# Replacing residues on a nanobody aimed at LYR motif-containing protein 2

The starting design is a nanobody modelled with all three of its binding loops, the CDRs, against a helical surface of LYR motif-containing protein 2. Every structure and effect described here is a model's prediction, untested by experiment.

Target: MAASRLPPTALTLKQFLRRQQVLQLYRKILQAIRRVPNEADRHYLRDWAREEFKRNKNATHEDAIMMMITQGNLQLQELERTLNLAQT

Starting nanobody: EVQLVESGGGLVQPGGSLRLSCAASGFIIGIQAMSWVRQAPGKGLEWVATIGVLNSRIDYVDSVQGRFTISRDNAKKSLYLQMNSLRAEDTAVYYCARQAYPLSRSVDDIDKRGQGTLVTVSS

Computed backbone of the complex, before any changes:
Amino acid sequence: MAASRLPPTALTLKQFLRRQQVLQLYRKILQAIRRVPNEADRHYLRDWAREEFKRNKNATHEDAIMMMITQGNLQLQELERTLNLAQT
Amino acid sequence: EVQLVESGGGLVQPGGSLRLSCAASGFIIGIQAMSWVRQAPGKGLEWVATIGVLNSRIDYVDSVQGRFTISRDNAKKSLYLQMNSLRAEDTAVYYCARQAYPLSRSVDDIDKRGQGTLVTVSS
């Protein structure tokens, strides 16, 4: 009998680390949203971010998770760029 | 204060191409879900395309999928619709629109639109 074996539904270490990356990215996006001066815009963006997080939370396929991380980083960069433009 | 001004409409033959532009002011276009909607003569508004918050998702009505391309330039505060392979049924007044909710893809949730630009597709 093998000394240990992960159950079929358990996360691998790689999957766990990928999910932590997604969660940290979500937190960075929420932090950037706090810099948006208009409260209605912050509410709008938080609603959007919450739905994106729901998608990432349920992803299990590695290619899909890596796509989400790539897209999330681009979205964070775009948000930061947009905030810099709005402040000028 | 919030303004959307469409341009680029005109008369074009079937199979032709046209690029619509929308100048936005009074709000941050890049953080909003933005749509193109259209109204054919004697008909109601039809949703055409949406570009989502921070370019997250782009969706089209089935009848224009593969022919139209929505895009946005935040630095120029502009939204665009590239229309290729135009058909007679694409004849309409086209409106640039802001969605009240970040995931909306509908004419019912528009909170601001411009005056429109006429596209006529005719032989």

Numbering runs sequentially along each chain and follows no antibody scheme. CDR1 lies against the target's Asp41, Tyr44 and Leu45, while CDR2 covers Trp48 and reaches Gln75, Glu78 and Leu79. CDR3 meets Tyr44, Asp47, Trp48 and Glu51. From the nanobody's framework, Asn74 hydrogen-bonds to target Glu78 and Thr82.

Each mutant is built from the best nanobody so far, called the parent, and compared with it.

## Gln32Lys

In CDR1, Gln32 hydrogen-bonds to target Asp41 and rests against Tyr44. With lysine here, the predicted effect is positive, and the mutant becomes the parent. Lysine keeps the tyrosine contact and forms a salt bridge with Asp41, while binder Tyr101 gains a backbone hydrogen bond to target Tyr44. Either change could be helping in this particular background.

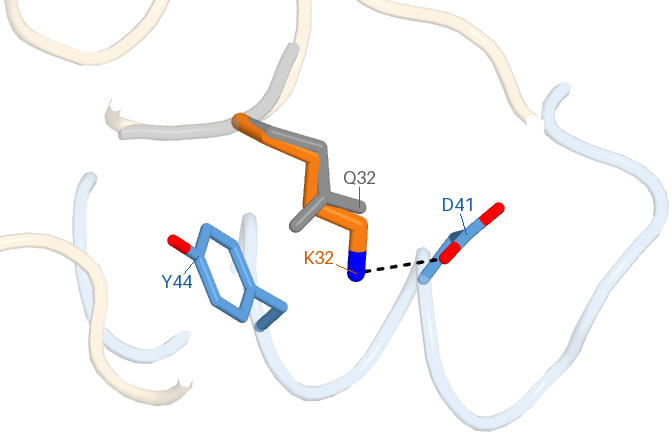
Gln32Lys beside target Asp41 and Tyr44, with the old side chain gray, the new one orange and target residues blue. The close-ups each come from a single predicted structure, whose polar contacts are dashed; some don't hold up in repeat predictions, and the text doesn't count them.

## Gly30Ala + Val53Pro

Gly30 in CDR1 has no lasting contact, and Val53 in CDR2 lies against target Tyr44 and Trp48. The pair ranks better and is carried forward. Ala30 now meets target Thr82 and Pro53 keeps only Trp48, while binder Ile28 loses its contact with target Ala86. Both replacements restrict the backbone and may steady the loops, but their contributions cannot be separated.

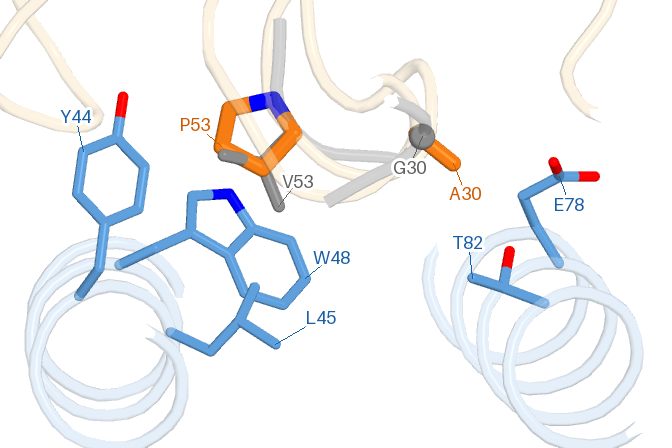
Gly30Ala + Val53Pro with target Tyr44, Trp48 and Thr82.

## Asn55Tyr + Tyr101Lys

Asn55 in CDR2 only grazes target Glu78, as Tyr101 in CDR3 does Tyr44. This mutant is computed to be unfavorable. Tyr55 nevertheless lies against target Leu74 and Glu78, hydrogen-bonds to the latter and makes a backbone hydrogen bond to Gln71. Lys101 stays peripheral, so the contacts do not explain the loss.

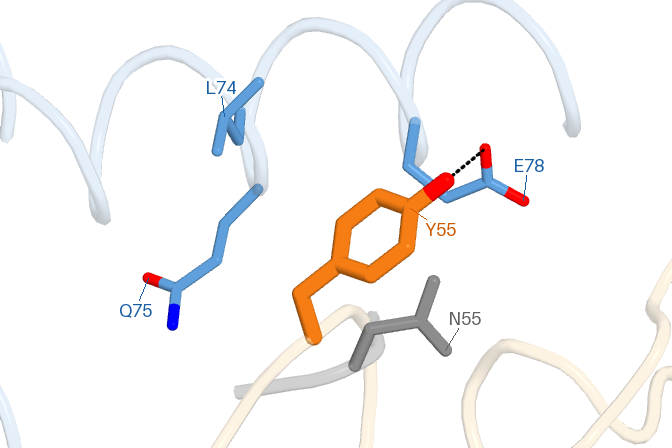
Asn55Tyr near target Leu74, Gln75 and Glu78.

## Ile31Leu + Tyr101Lys

Ile31 in CDR1 sits against target Asp41 and Leu45, with binder Tyr101 still at the margin. The ranking hardly moves, and the parent stays. Leu31 keeps both contacts and adds target Thr82, while Lys101 just brushes Tyr44. The site appears to accept either hydrophobic isomer.

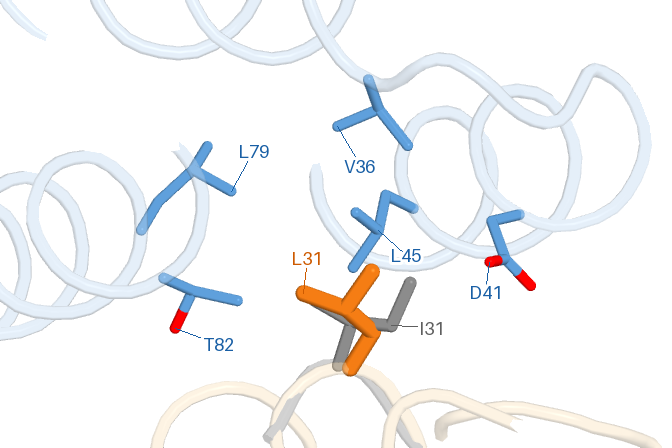
Ile31Leu among target Asp41, Leu45 and Thr82.

## Ile29Phe + Tyr101Lys + Leu103Ser

Ile29 in CDR1 makes no consistent contact. In CDR3, Tyr101 skims target Tyr44 and Leu103 leans on Glu51. By the model, this mutant is more likely to bind, and all three replacements enter the parent.

Phe29 also lacks a steady contact, and Lys101 and Ser103 scarcely reach the target. Elsewhere, binder Arg57 and Asn74 settle against target Arg55 and Glu78, respectively. Removing a greasy side chain from beside a charged one may help, though no replacement can be credited alone.

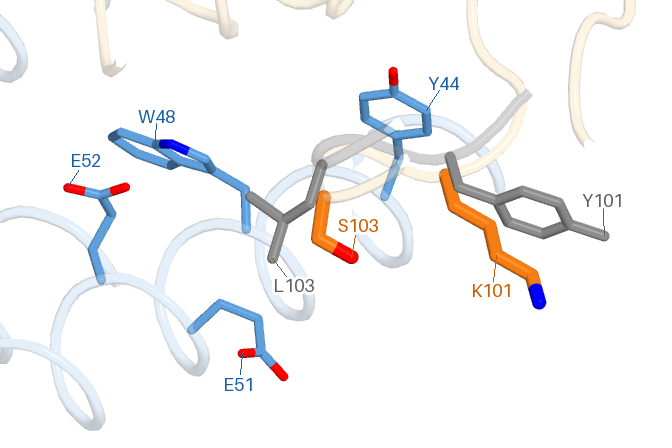
Tyr101Lys + Leu103Ser near target Tyr44, Trp48, Glu51 and Glu52.

## Pro102Leu

Pro102 in CDR3 nestles against target Tyr44, Asp47 and Trp48. The leucine mutant ranks far worse. It touches the same residues, which suggests that proline's compact ring or its constraint on the backbone is what matters.

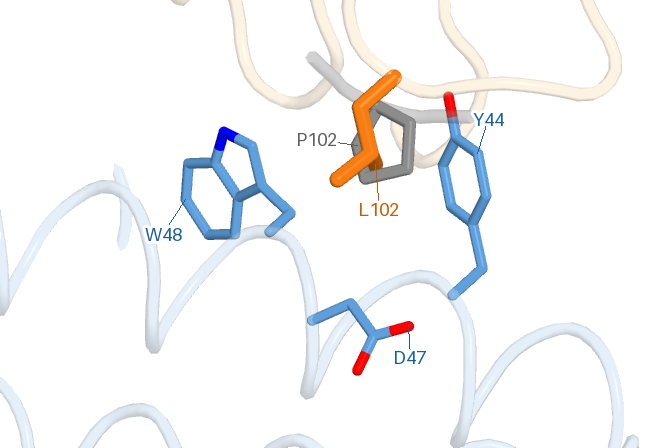
Pro102Leu against target Tyr44, Asp47 and Trp48.

## Arg57Glu

The binder's Arg57, in CDR2, lies against the target's Arg55, bringing like charges close. Reversing the charge has a strongly negative predicted effect. Glu57 finds neither a salt bridge nor any stable contact. Arginine's long side chain and flat tip may provide packing that outweighs the repulsion.

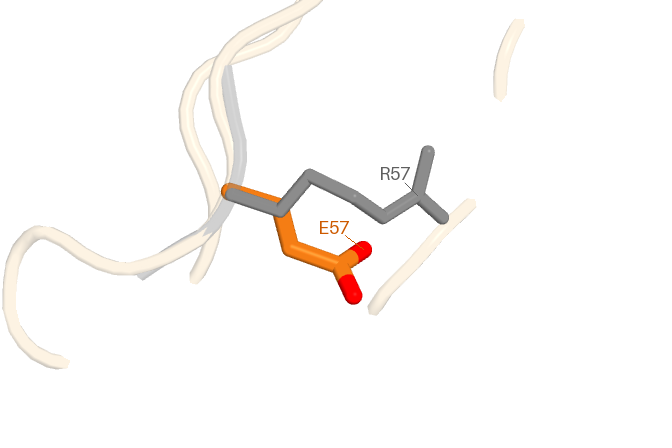
Arg57Glu with the parent laid onto the new pose and no target residue near enough to draw.

## Lys32Ile

Lys32 pairs with target Asp41 and rests on Tyr44. Isoleucine ranks about the same, so lysine stays. The salt bridge is gone but the tyrosine contact survives, hinting that the charge pair is dispensable in this parent.

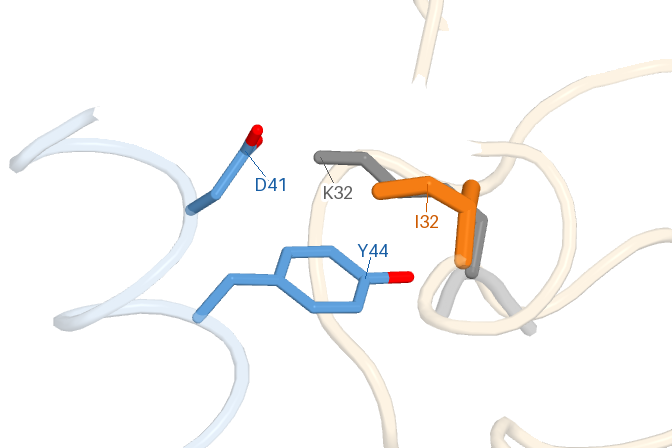
Lys32Ile beside target Asp41 and Tyr44.

## Lys32His + Lys101Arg + Ser103Phe

Lys32 contacts target Asp41 and Tyr44, while Lys101 and Ser103 lightly touch Tyr44 and Glu51, respectively. The combination is computed to be unfavorable. His32 keeps Tyr44 and hydrogen-bonds to Asp41, Arg101 remains marginal, and Phe103 spreads over target Trp48, Glu51 and Glu52. Covering acidic groups with a nonpolar ring could be costly, but that replacement is not isolated here.

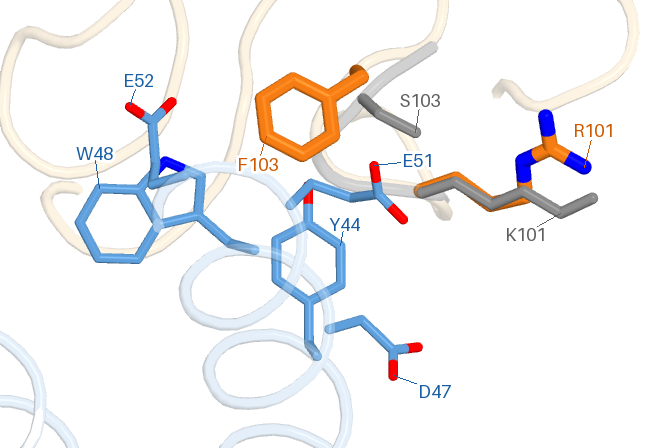
Lys101Arg + Ser103Phe with target Tyr44, Trp48, Glu51 and Glu52.

## Leu54Ile

Leu54 in CDR2 fits among target Trp48, Gln75, Glu78 and Leu79. By the model, the isoleucine mutant is much less likely to bind. It has the same neighbors, but binder Asn74 no longer presses on target Glu78. Branching closer to the backbone probably spoils a close fit.

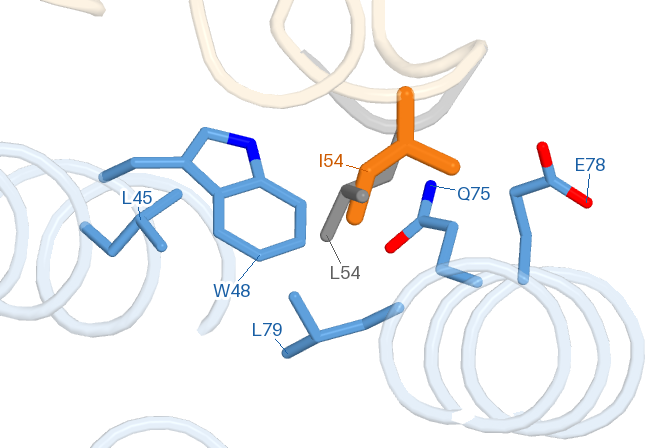
Leu54Ile among target Trp48, Gln75, Glu78 and Leu79.

## Ala30Gln

Ala30 sets its methyl group against target Thr82. Glutamine ranks worse. The longer, polar side chain only skims Glu78 and Thr82, so a small residue seems to sit better here.

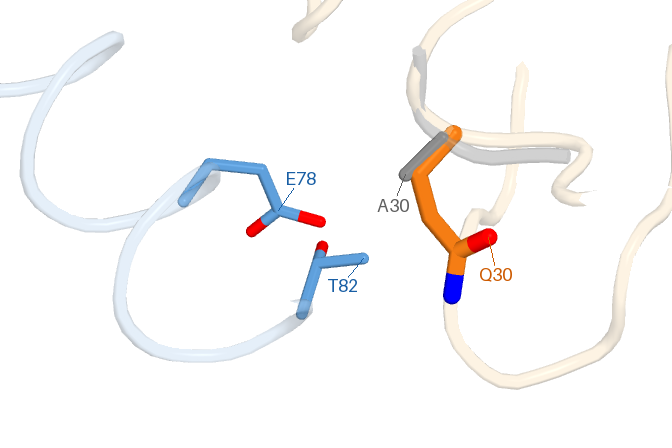
Ala30Gln near target Glu78 and Thr82.

## Ile28Leu + Gln99Ile + Pro102Gln

Ile28 in CDR1 brushes target Asp41 and Thr82. In CDR3, Gln99 makes a backbone hydrogen bond to target Tyr44, and Pro102 meets Tyr44, Asp47 and Trp48. The predicted effect is sharply negative. The model cannot place this mutant reliably, so its contacts are unknown. Losing the proline is a plausible cause, given Pro102Leu, though the other replacements may contribute.

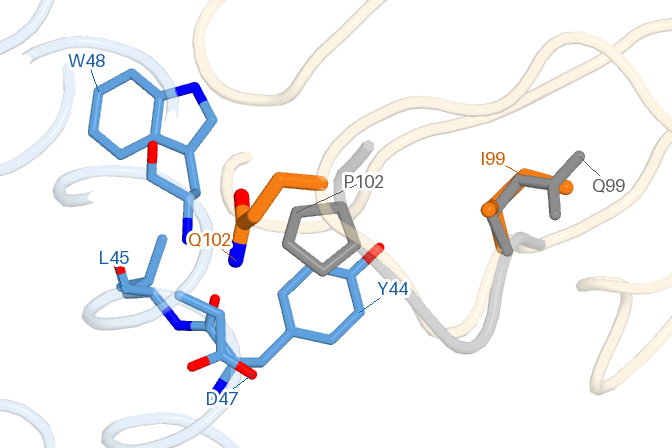
Gln99Ile + Pro102Gln laid onto the parent's pose, near target Tyr44, Asp47 and Trp48.

## Ser56Thr

Ser56 in CDR2 sits against target Trp48 and hydrogen-bonds to it. Threonine is computed to be unfavorable. It keeps both interactions and also reaches target Gln75. The extra methyl might crowd the site, but the contacts show no clear cause.

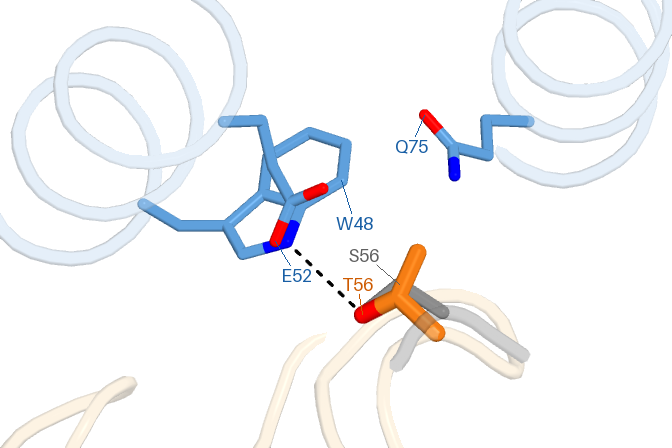
Ser56Thr beside target Trp48, Glu52 and Gln75.

## Pro102Phe

An aromatic ring now replaces the proline lying against target Tyr44, Asp47 and Trp48. The mutant ranks worse. Phe102 retains those partners and adds Glu51, while binder Arg57 loses its packing against target Arg55. Again, a larger side chain seems a poor substitute for proline's shape.

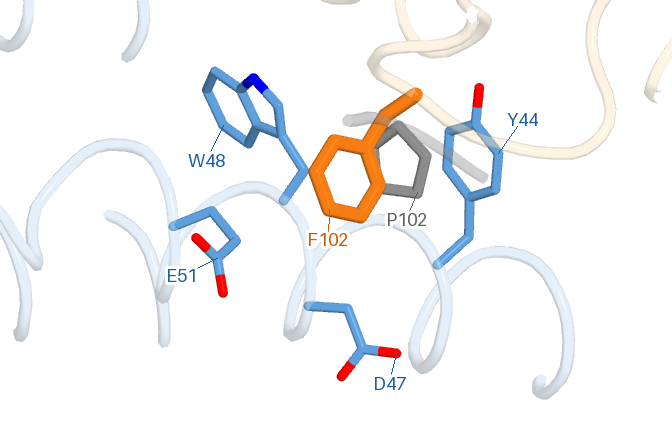
Pro102Phe with target Tyr44, Asp47, Trp48 and Glu51.

## Ile28Leu + Ile31Leu + Leu54Ile

Ile28 is at the interface's edge, Ile31 touches target Asp41 and Leu45, and Leu54 occupies the site by Trp48 and Leu79. Exchanging all three for their isomers is computed to be highly unfavorable. Leu28 stays peripheral, and Leu31 trades target Asp41 for Val36. Ile54 keeps its neighbors, but binder Asn74 again loses its packing against target Glu78. Leu54Ile did similar damage alone and is the likeliest cause.

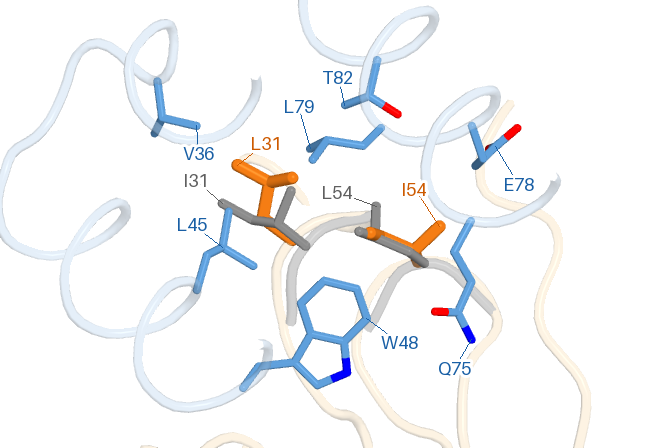
Ile31Leu + Leu54Ile among target Val36, Leu45, Trp48, Glu78 and Leu79.

## Lys32His + Asn55Arg + Arg57Tyr

In the parent, Lys32 bridges to target Asp41, Asn55 grazes target Glu78 and Arg57 lies along target Arg55. This mutant ranks far worse, and its pose shifts. The binder's new Arg55 forms a salt bridge with Glu78, but His32 keeps only Tyr44, and Tyr57 hardly reaches target Glu52. The loss of Arg57 may be responsible, which would agree with Arg57Glu.

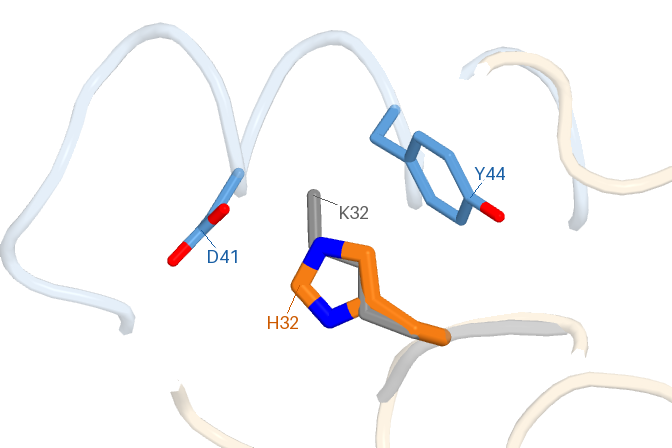
The triple mutant's Lys32His beside target Asp41 and Tyr44.

## Lys32Gln

The original glutamine returns in place of the lysine that contacts target Asp41 and Tyr44. The predicted effect is neutral, and the parent is retained. Gln32 rests on Tyr44 and now hydrogen-bonds to it. Lysine's early advantage apparently depends on the surrounding sequence, which has since changed.

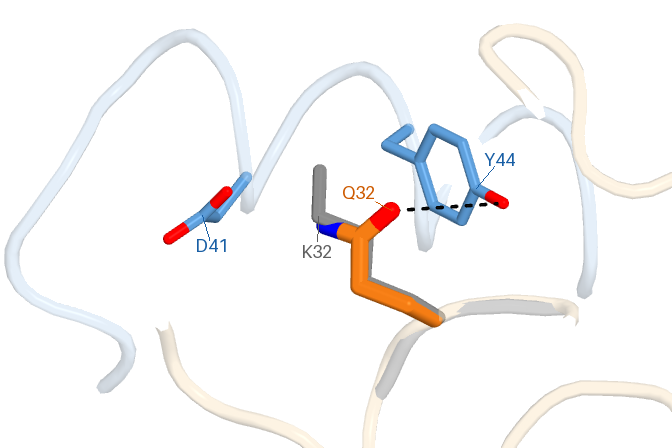
Lys32Gln with target Asp41 and Tyr44.

## Pro53Val + Arg105Pro

Pro53 leans on target Trp48, while Arg105 in CDR3 has no regular partner. By the model, the mutant is less likely to bind. Val53 still touches Trp48, but binder Ser56 loses its hold on that residue, and Asn74 its packing against target Glu78. Binder Arg57 gains a salt bridge to target Glu52, and Lys101 a backbone hydrogen bond to Tyr44. Pro53 may help position CDR2, although Pro105 could also be at fault.

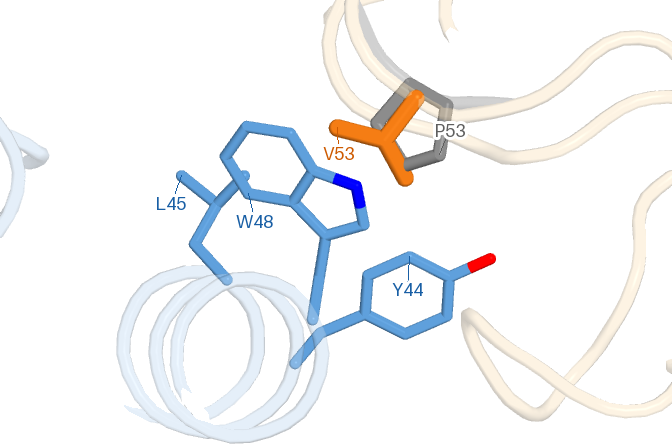
Pro53Val near target Tyr44, Leu45 and Trp48.

## Lys32His

This time histidine is the only replacement, at the lysine touching target Asp41 and Tyr44. The ranking is essentially unchanged, and the parent stands. His32 keeps just Tyr44, the contact shared by every residue tried here. The losses in the earlier histidine mutants therefore probably involve their other replacements.

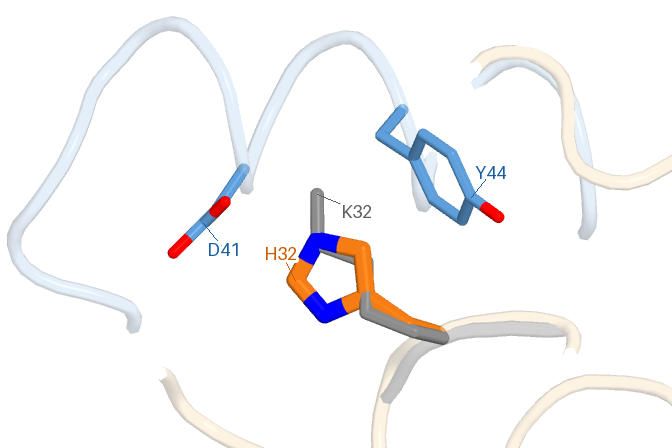
Lys32His alone beside target Asp41 and Tyr44.

## The resulting nanobody

The best design carries Ile29Phe + Gly30Ala + Gln32Lys + Val53Pro + Tyr101Lys + Leu103Ser. It ranks far better than the start, and its interface is predicted with confidence.

Final nanobody: EVQLVESGGGLVQPGGSLRLSCAASGFIFAIKAMSWVRQAPGKGLEWVATIGPLNSRIDYVDSVQGRFTISRDNAKKSLYLQMNSLRAEDTAVYYCARQAKPSSRSVDDIDKRGQGTLVTVSS

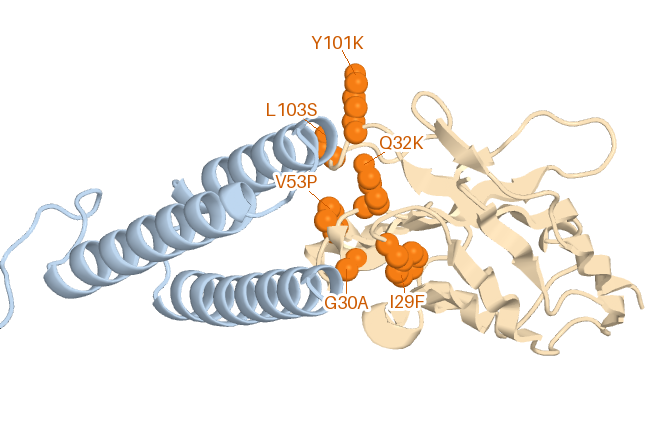
The final complex, with the target pale blue, the binder pale orange and side chains that differ from the start as orange spheres.

## What this target wants from a binder

The predictions favor a close fit around the target's Tyr44 and Trp48. On the binder, that means a compact proline at 102, leucine at 54 and a small, hydrogen-bonding serine at 56. Arginine is preferred at 57 despite the positive charge facing it. Alanine at 30 and proline at 53 are favored as a pair. Backbone hydrogen bonds from Ala33 and Gln99 to target Tyr44, and Asn74's contact with target Glu78, support this core.

There is more freedom at binder position 32, where lysine, glutamine, histidine and isoleucine all reach target Tyr44 and rank alike in the final background. Position 31 appears to accept isoleucine or leucine, and a small polar residue looks suitable at 103, though both readings come from combined replacements.

The model disfavors replacing Pro102 or Arg57, branching next to the backbone at 54 or 56, and putting a long polar side chain at 30. Several mutants touch more of the target yet rank worse, so the predictions favor preserving the core's shape over adding contacts.